The starting design was an 82-residue minibinder that sat against the protein component of ribonuclease P from Candidatus Uhrbacteria bacterium, holding it with a helix and a small sheet. All structures and changes in binding described here were computed, not measured.

Target sequence: MVPKENRLRKREDFDRIWKQGRSRHGKLLGLRFAPNQDKVGRCGIMVGLKVSKRATRRNHLRRRIREALRREFLPILGAFDVIIMAHPQSAGASYVDIKKELAFLFGKAGLFKKSS

Starting design: DLYPNYKKAYKLVKKAAKKYGGNLDDDDLDDVEDKLEEVLGDDFYVAISYDDDGNPTFVAYSEDGKRLYFNLKNAKLEFFEQ

A model of the two together, with the target as the first chain:
């Protein structure tokens, strides 16, 4: 479960990112993102019907993404709002595959906290 | 007619709002999200969101610029094209 303070919450924030955000794409996942003013990273997840027509499969994928974010990335994410979008190729992806893809995309997009 | 899937989505949200009365856990929200995805079809991406009072809502986006918003507190649907 993603912590409450790290959840992308308001429709206005989703709209801003969807309309004006920058994008990065990998094989399994895509990101749309924009800076925020709240000093923490916030994430939302979108897994569409093209990934699987089976709700249990989509839910399993959403839960794996949430767990990877919670364990590995949210503690080190800079002040960005991020929508994570699953590509159809992610349907059979393992937790390790998801983690590697997120690390690559967040790194490529420059979203990690900067060291001082 | 562009409305048939949106009418089904509206009915779904209205039914969920009545059933849960704002007492949805994360599994309940995922269930409603899944049903919205199925009703709206392949062209939409759906996510769980919240209003300023903390009530659950859903946002849905298509690549061709359609946007839908669903509020479970008042069973309201909003639709925008661009």
């Amino acid at each position: 479960m993603v912590p409450k303070e790290n959840r992308l919450r308001k429709r206005e924030d989703f709209d801003r990112i969807w309309k004006q955000g920058r994008s990065r794409h990998g094989k399994l996942l895509g990101l749309r993102f924009a800076p925020n003013q709240d000093k923490v990273g916030r994430c939302g997840i979108m897994v569409g019907l093209k990934v699987s027509k089976r709700a249990t499969r989509r839910n399993h994928l959403r839960r794996r993404i949430r767990e990877a974010l919670r364990r590995e990335f949210l503690p080190i994410l800079g002040a960005f709002d991020v929508i994570i979008m699953a590509h159809p190729q992610s349907a059979g992806a393992s937790y390790v595959d998801i983690k590697k893809e997120l690390a690559f995309l967040f790194g490529k997009a420059g979203l990690f906290k900067k060291s001082s | 007619d562009l409305y048939p899937n949106y009418k089904k989505a509206y009915k779904l949200v209205k039914k969920a709002a009545k059933k849960y009365g704002g007492n949805l856990d994360d599994d309940d929200l995922d269930d409603v999200e899944d049903k919205l995805e199925e009703v709206l079809g392949d062209d939409f991406y759906v996510a769980i969101s919240y209003d300023d009072d903390g009530n659950p809502t859903f946002v849905a986006y298509s690549e061709d610029g359609k946007r839908l918003y669903f509020n479970l507190k008042n069973a309201k649907l909003e639709f925008f094209e661009q």

The binder's acidic second helix faced a run of target arginines: D27 paired with R63, D30 with R66, E33 with R62, E38 with R58, and D34 and E37 with both R58 and R62. In the binder's loops, D42 and D52 paired with target K53 and K10, respectively.

The sheet covered a more hydrophobic surface. Y45, A47 and S49 on the first strand, with V59 and Y61 on the second, lay across target F14, W18, M46 and M85, while binder Y50 made a backbone hydrogen bond with target R9. Binder R67, Y69 and E78 gathered around target R11 and D15.

## Mutant 1: E38L+Y50Q

Against the target, E38L+Y50Q was predicted to perform worse than its parent, the starting design. On the helix, L38 gave up the salt bridge to target R58 and leaned on target L49. On the first strand, Q50 kept the tyrosine's backbone hydrogen bond and packing with target R9. The lost charge pair seemed the likelier cause, though the mutations were not separated.

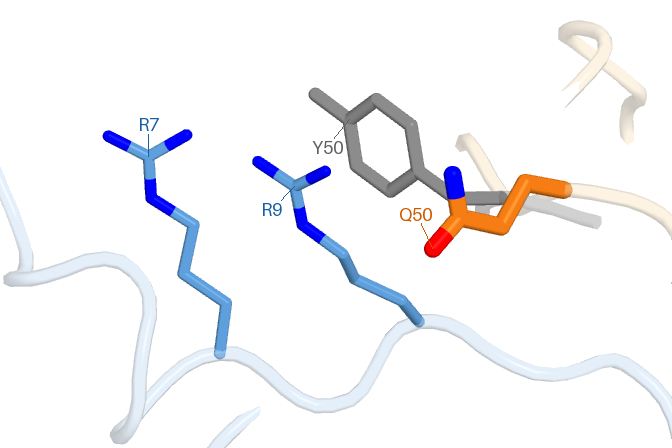
Y50Q beside target R7 and R9, with the old side chain in gray, the new one in orange and target residues in blue. Each close-up shows one of several predicted models, with close polar atoms joined by dashes; only those that persist from model to model count as bonds in the text.

## Mutant 2: S49T+E78D

Introduced into this binder, S49T+E78D was a predicted setback for binding. T49 kept its contact with target F14 and also reached R9, K10 and R11. On the fourth strand, the shorter D78 lost the salt bridge to target R11. Other contacts slipped too, including binder D30 with target R66 and binder V59 with target F14. Either mutation could have been responsible.

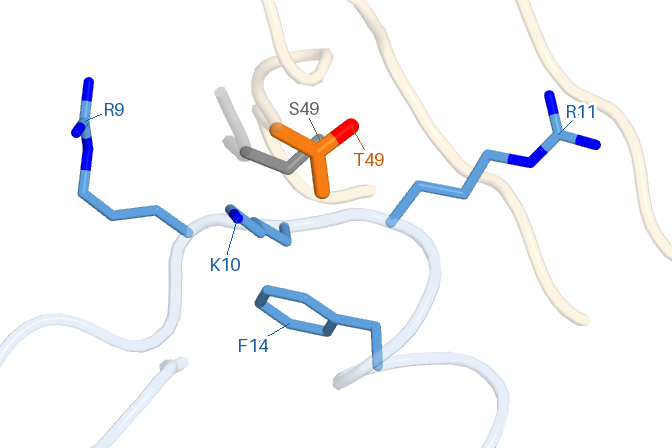
S49T with target R9, K10, R11 and F14.

## Mutant 3: E38M

In the presence of E38M, modelled binding appeared diminished. Methionine rested against target L49 and K53 but could not replace the salt bridge to R58. This single mutation echoed the leucine result, suggesting that an acid was worth more here than added hydrophobic contact.

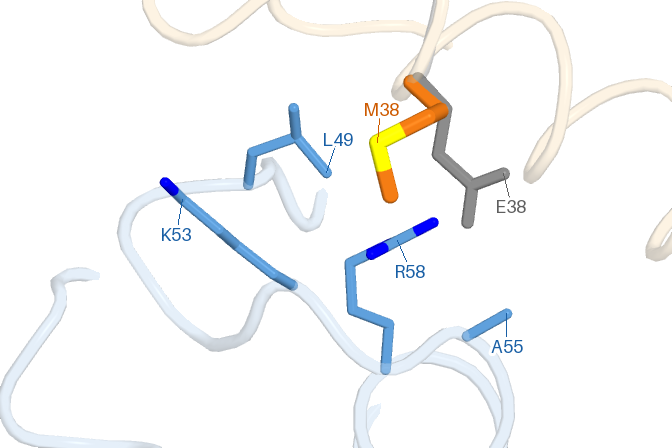
E38M with target L49, K53, A55 and R58.

## Mutant 4: D34W+Y45D

The predicted consequence of D34W+Y45D was greatly weakened binding. In the parent, D34 sat among target A55, R58, N59 and R62, and Y45 covered target M46 and M85. The mutant could not be placed reliably, so its contacts were unknown. Tryptophan may have crowded a polar site, and aspartate may have suited the methionines poorly.

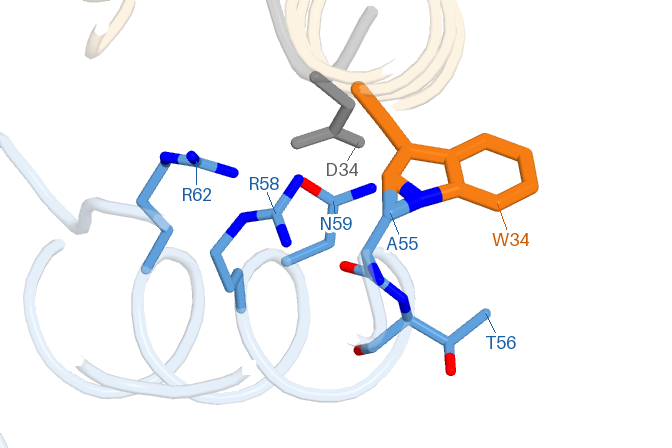
D34W with target A55, T56, R58, N59 and R62.

## Mutant 5: Y45I+Y61V

Y45I+Y61V was computed to perform far worse against the target than the parent. Besides Y45, it removed Y61, which had lain against target F14, D15, W18 and M46 and hydrogen-bonded to D15. No dependable bound structure emerged. The smaller, branched side chains presumably could not cover the same surface, and valine had no hydroxyl to offer.

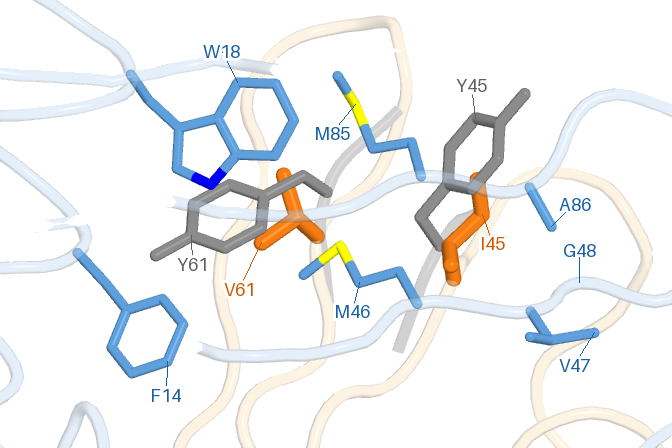
Y61V and Y45I with target F14, W18, M46, V47, G48, M85 and A86.

## Mutant 6: E33A+R67Y

Introducing E33A+R67Y was a large setback for predicted binding. A33 lost the helix's salt bridge from that position to target R62. On the third strand, Y67 removed a positive charge near target K19 but also the salt bridge to D15, instead touching target R11 and bonding to its backbone.

The sheet's contacts rearranged: binder V46 and S49 found new hydrogen bonds to the target backbone, while binder Y50 let go of target R9. That shift may have mattered, but could not be assigned to either mutation.

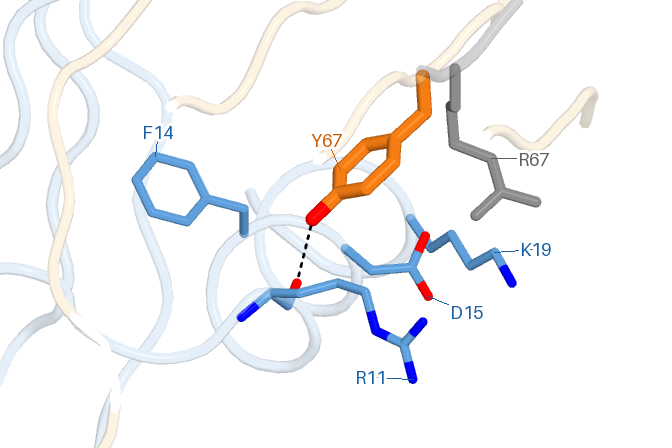
R67Y with target R11, F14, D15 and K19.

## Mutant 7: V59T

With V59T present, computed binding appeared sharply diminished. The second-strand valine had nestled against target R11 and F14, and the mutant had no trustworthy placement. Threonine has nearly the same shape, with a hydroxyl in place of a methyl group, so the result suggested that this spot needed to stay nonpolar.

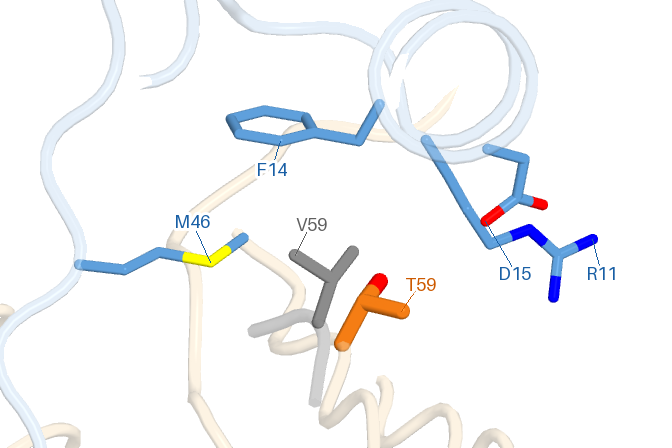
V59T with target R11, F14, D15 and M46.

## Mutant 8: E33T+E38D

The consequence of E33T+E38D was stronger predicted binding. D38 held the salt bridge to target R58 on a shorter side chain, while T33 largely withdrew from target R62. Binder E37 gained packing against target R58 and binder Y50 a hydrogen bond to target R7, although binder D34 lost its salt bridge to R58.

A shorter acid, or less crowding of negative charge, may have let the helix settle better; neither mutation was tested alone. Both were carried forward in the new parent.

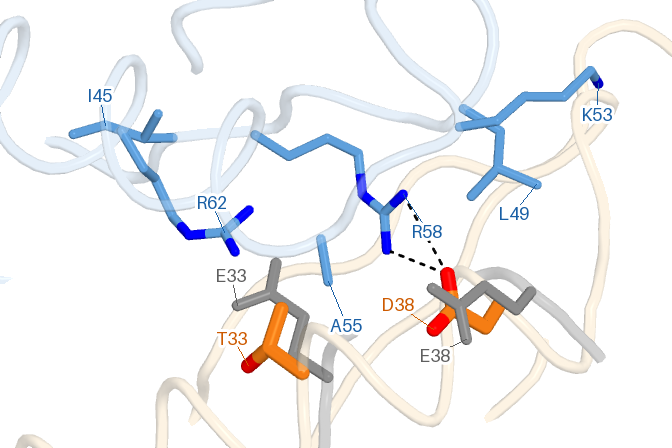
E38D and E33T with target I45, L49, K53, A55, R58 and R62.

## Mutant 9: D34E+E78K

Against the target, D34E+E78K was expected to perform worse than the new parent. E34 stayed in touch with target A55, R58 and N59 but lost the salt bridge to R62. K78 replaced the acid paired with target R11 and found no stable partner, plausibly because like charges repel. Each mutation thus cost a salt bridge, and their shares were unresolved.

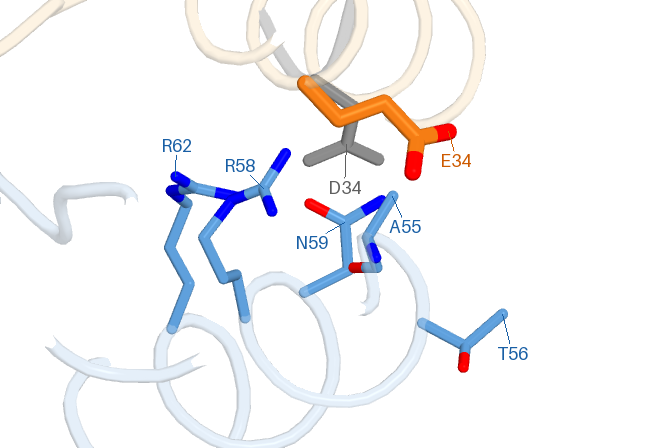
D34E with target A55, T56, R58, N59 and R62.

## Mutant 10: D38Q+F44H

In this binder, D38Q+F44H was a major predicted setback. Neutral Q38 lost the salt bridge to target R58, whereas loop residue 44 only grazed target G48 before and after. Binder D34 switched its salt bridge from target R62 to R58, and binder Y45 came away from target M85. The result again fitted a preference for an acid at 38, without excluding an effect of the histidine.

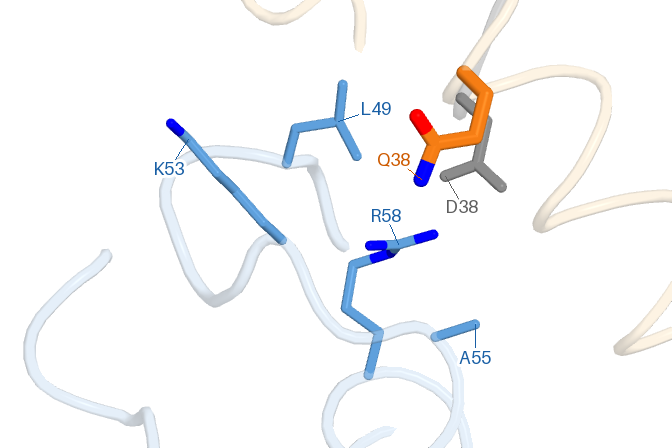
D38Q with target L49, K53, A55 and R58.

## Mutant 11: Y45N

In the presence of Y45N, predicted binding appeared much diminished. In this parent the ring had spanned target M46, G48 and M85. Asparagine kept M46 and hydrogen-bonded to the G48 backbone, but no longer reached M85, and packing loosened at binder Y50, V59 and Y61. The new hydrogen bond apparently did not compensate for a broad aromatic surface.

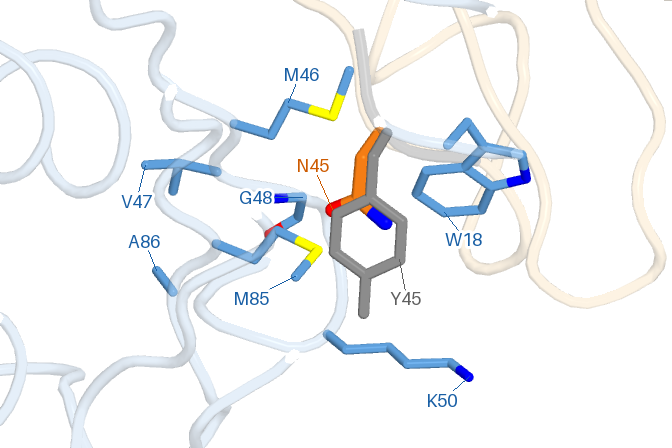
Y45N with target W18, M46, V47, G48, K50, M85 and A86.

## Mutant 12: D30K+D52G

The computed consequence of D30K+D52G was severely weakened binding. On the parent's helix, D30 had touched target N59 and paired with R63 and R66, while loop residue D52 had paired with target K10. The mutant's position on the target was uncertain. Lysine would probably be repelled by the arginines, and glycine removed an acid and may have loosened the loop.

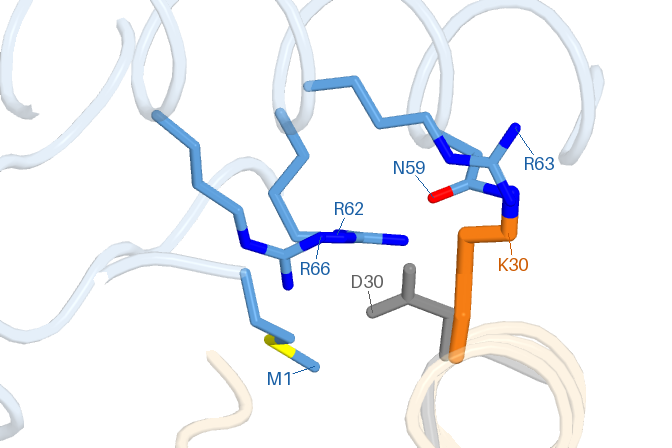
D30K, with the mutant laid onto the parent's pose, beside target M1, N59, R62, R63 and R66.

## Mutant 13: A47T

The A47T mutant was predicted to perform far worse than the parent. Threonine retained the alanine's contacts with target F14 and M46 and added a hydrogen bond to the I45 backbone. Along the same strand, however, binder Y45 lost target M85, and binder Y50 lost its backbone bond and packing with target R9. The larger side chain may have displaced the strand, a cost that new contacts with target R7 and K53 did not appear to offset.

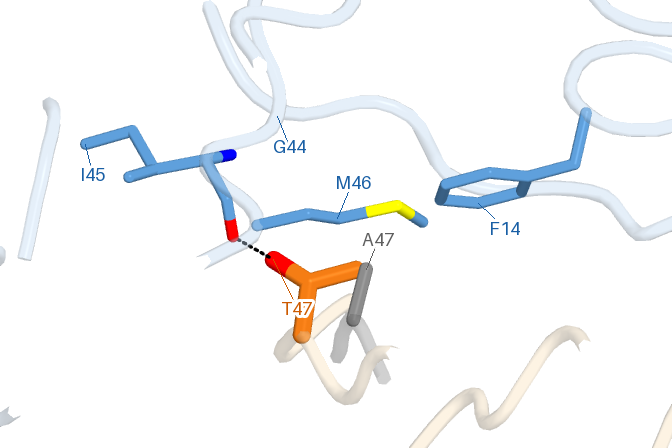
A47T with target F14, G44, I45 and M46.

## Mutant 14: G41K+S62V

Introduced into the parent, G41K+S62V was a severe setback for modelled binding. Loop residue G41 had only brushed target L49, as had second-strand S62 with target W18, and the mutant gave no reliable complex. The contacts did not explain the result. Replacing a loop glycine or enlarging the serine may have disturbed the binder's own shape.

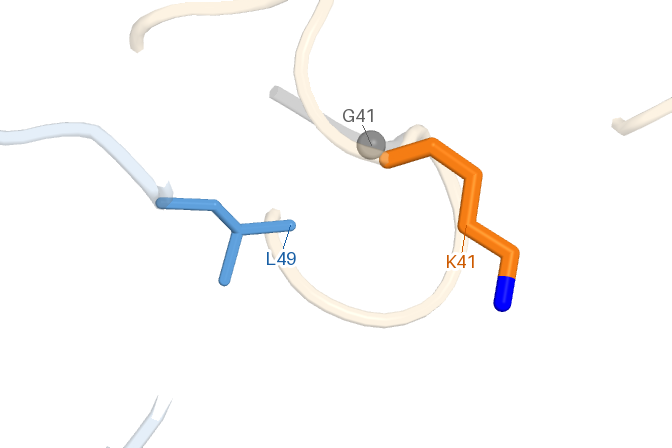
G41K with target L49.

## Mutant 15: D34S

With D34S present, predicted binding appeared enhanced. Serine preserved the contact with target A55 and the backbone hydrogen bond involving R58, and exchanged the salt bridge to R62 for hydrogen bonds to N59 and R62. Since the mutants carrying tryptophan or glutamate here had fared worse, albeit with second mutations, a small polar side chain seemed to matter more than charge. D34S joined E33T+E38D in the parent.

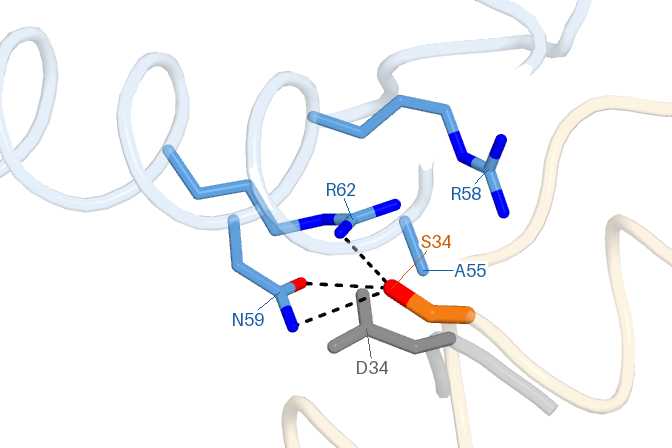
D34S with target A55, R58, N59 and R62.

## Mutant 16: Y45N+V59A

The predicted consequence of Y45N+V59A was weakened binding. N45 kept target M46 but lost M85, and A59 kept target F14 but lost R11. Binder Y50 also separated from target R9, while binder D26 moved from target R7 to R66. Reduced coverage by the sheet was a plausible cause. The loss was milder than for Y45N alone, but the parents differed, so this did not show that alanine helped.

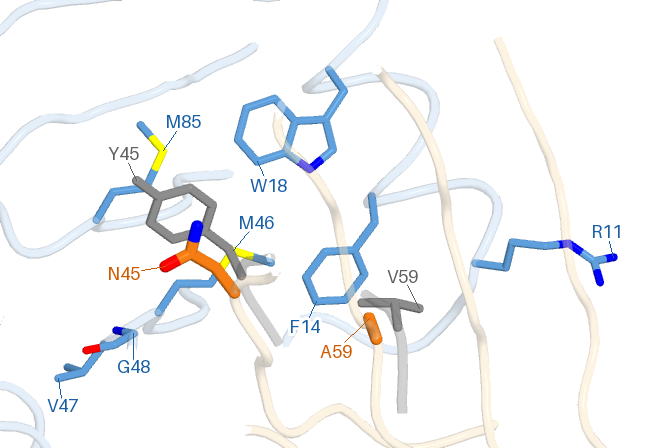
Y45N and V59A with target R11, F14, W18, M46, V47, G48 and M85.

## Mutant 17: D42E

Against the target, D42E was predicted to perform on par with the parent. Both acids lay against target L49 and K50, suggesting that this loop position had room for an extra methylene but gained nothing from it. The mutation was not carried forward.

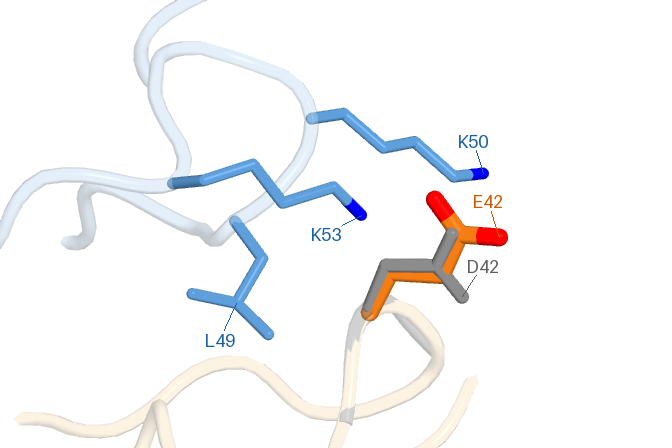
D42E with target L49, K50 and K53.

## The final design

The best design carried E33T+D34S+E38D. It was predicted to bind far better than the starting design, with a confidently modelled interface. All three mutations lay on the second helix.

Final sequence: DLYPNYKKAYKLVKKAAKKYGGNLDDDDLDDVTSKLEDVLGDDFYVAISYDDDGNPTFVAYSEDGKRLYFNLKNAKLEFFEQ

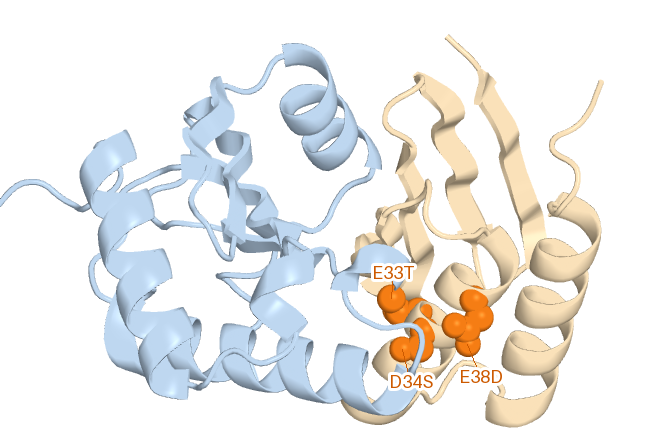
The final complex, with the target in pale blue, the binder in pale orange and the side chains that differ from the start as orange spheres.

## What this target wants

Opposite the target's arginine-rich helix, the predictions favored an acidic binder helix with selectively placed charges. Position 38 did best with an acid facing target R58, and mutants with leucine, methionine or glutamine there lost ground. Position 34 favored a small hydrogen-bonding serine, and the salt bridge at 33 appeared dispensable. Binder D30, E37 and E78 kept their arginine partners, although E37 was never varied and the other two changed only in double mutants.

Over target F14, W18, M46 and M85, the predictions favored the original sheet: aromatic Y45, small A47 and nonpolar V59, each supported by a single mutation, and Y61, supported less directly. The backbone bond from binder Y50 to target R9 also looked worth protecting, since every mutant seen to lose it fared worse. The models argued against polar replacements on this face, even those that added a hydrogen bond, and more tentatively against lysines facing the target's arginines.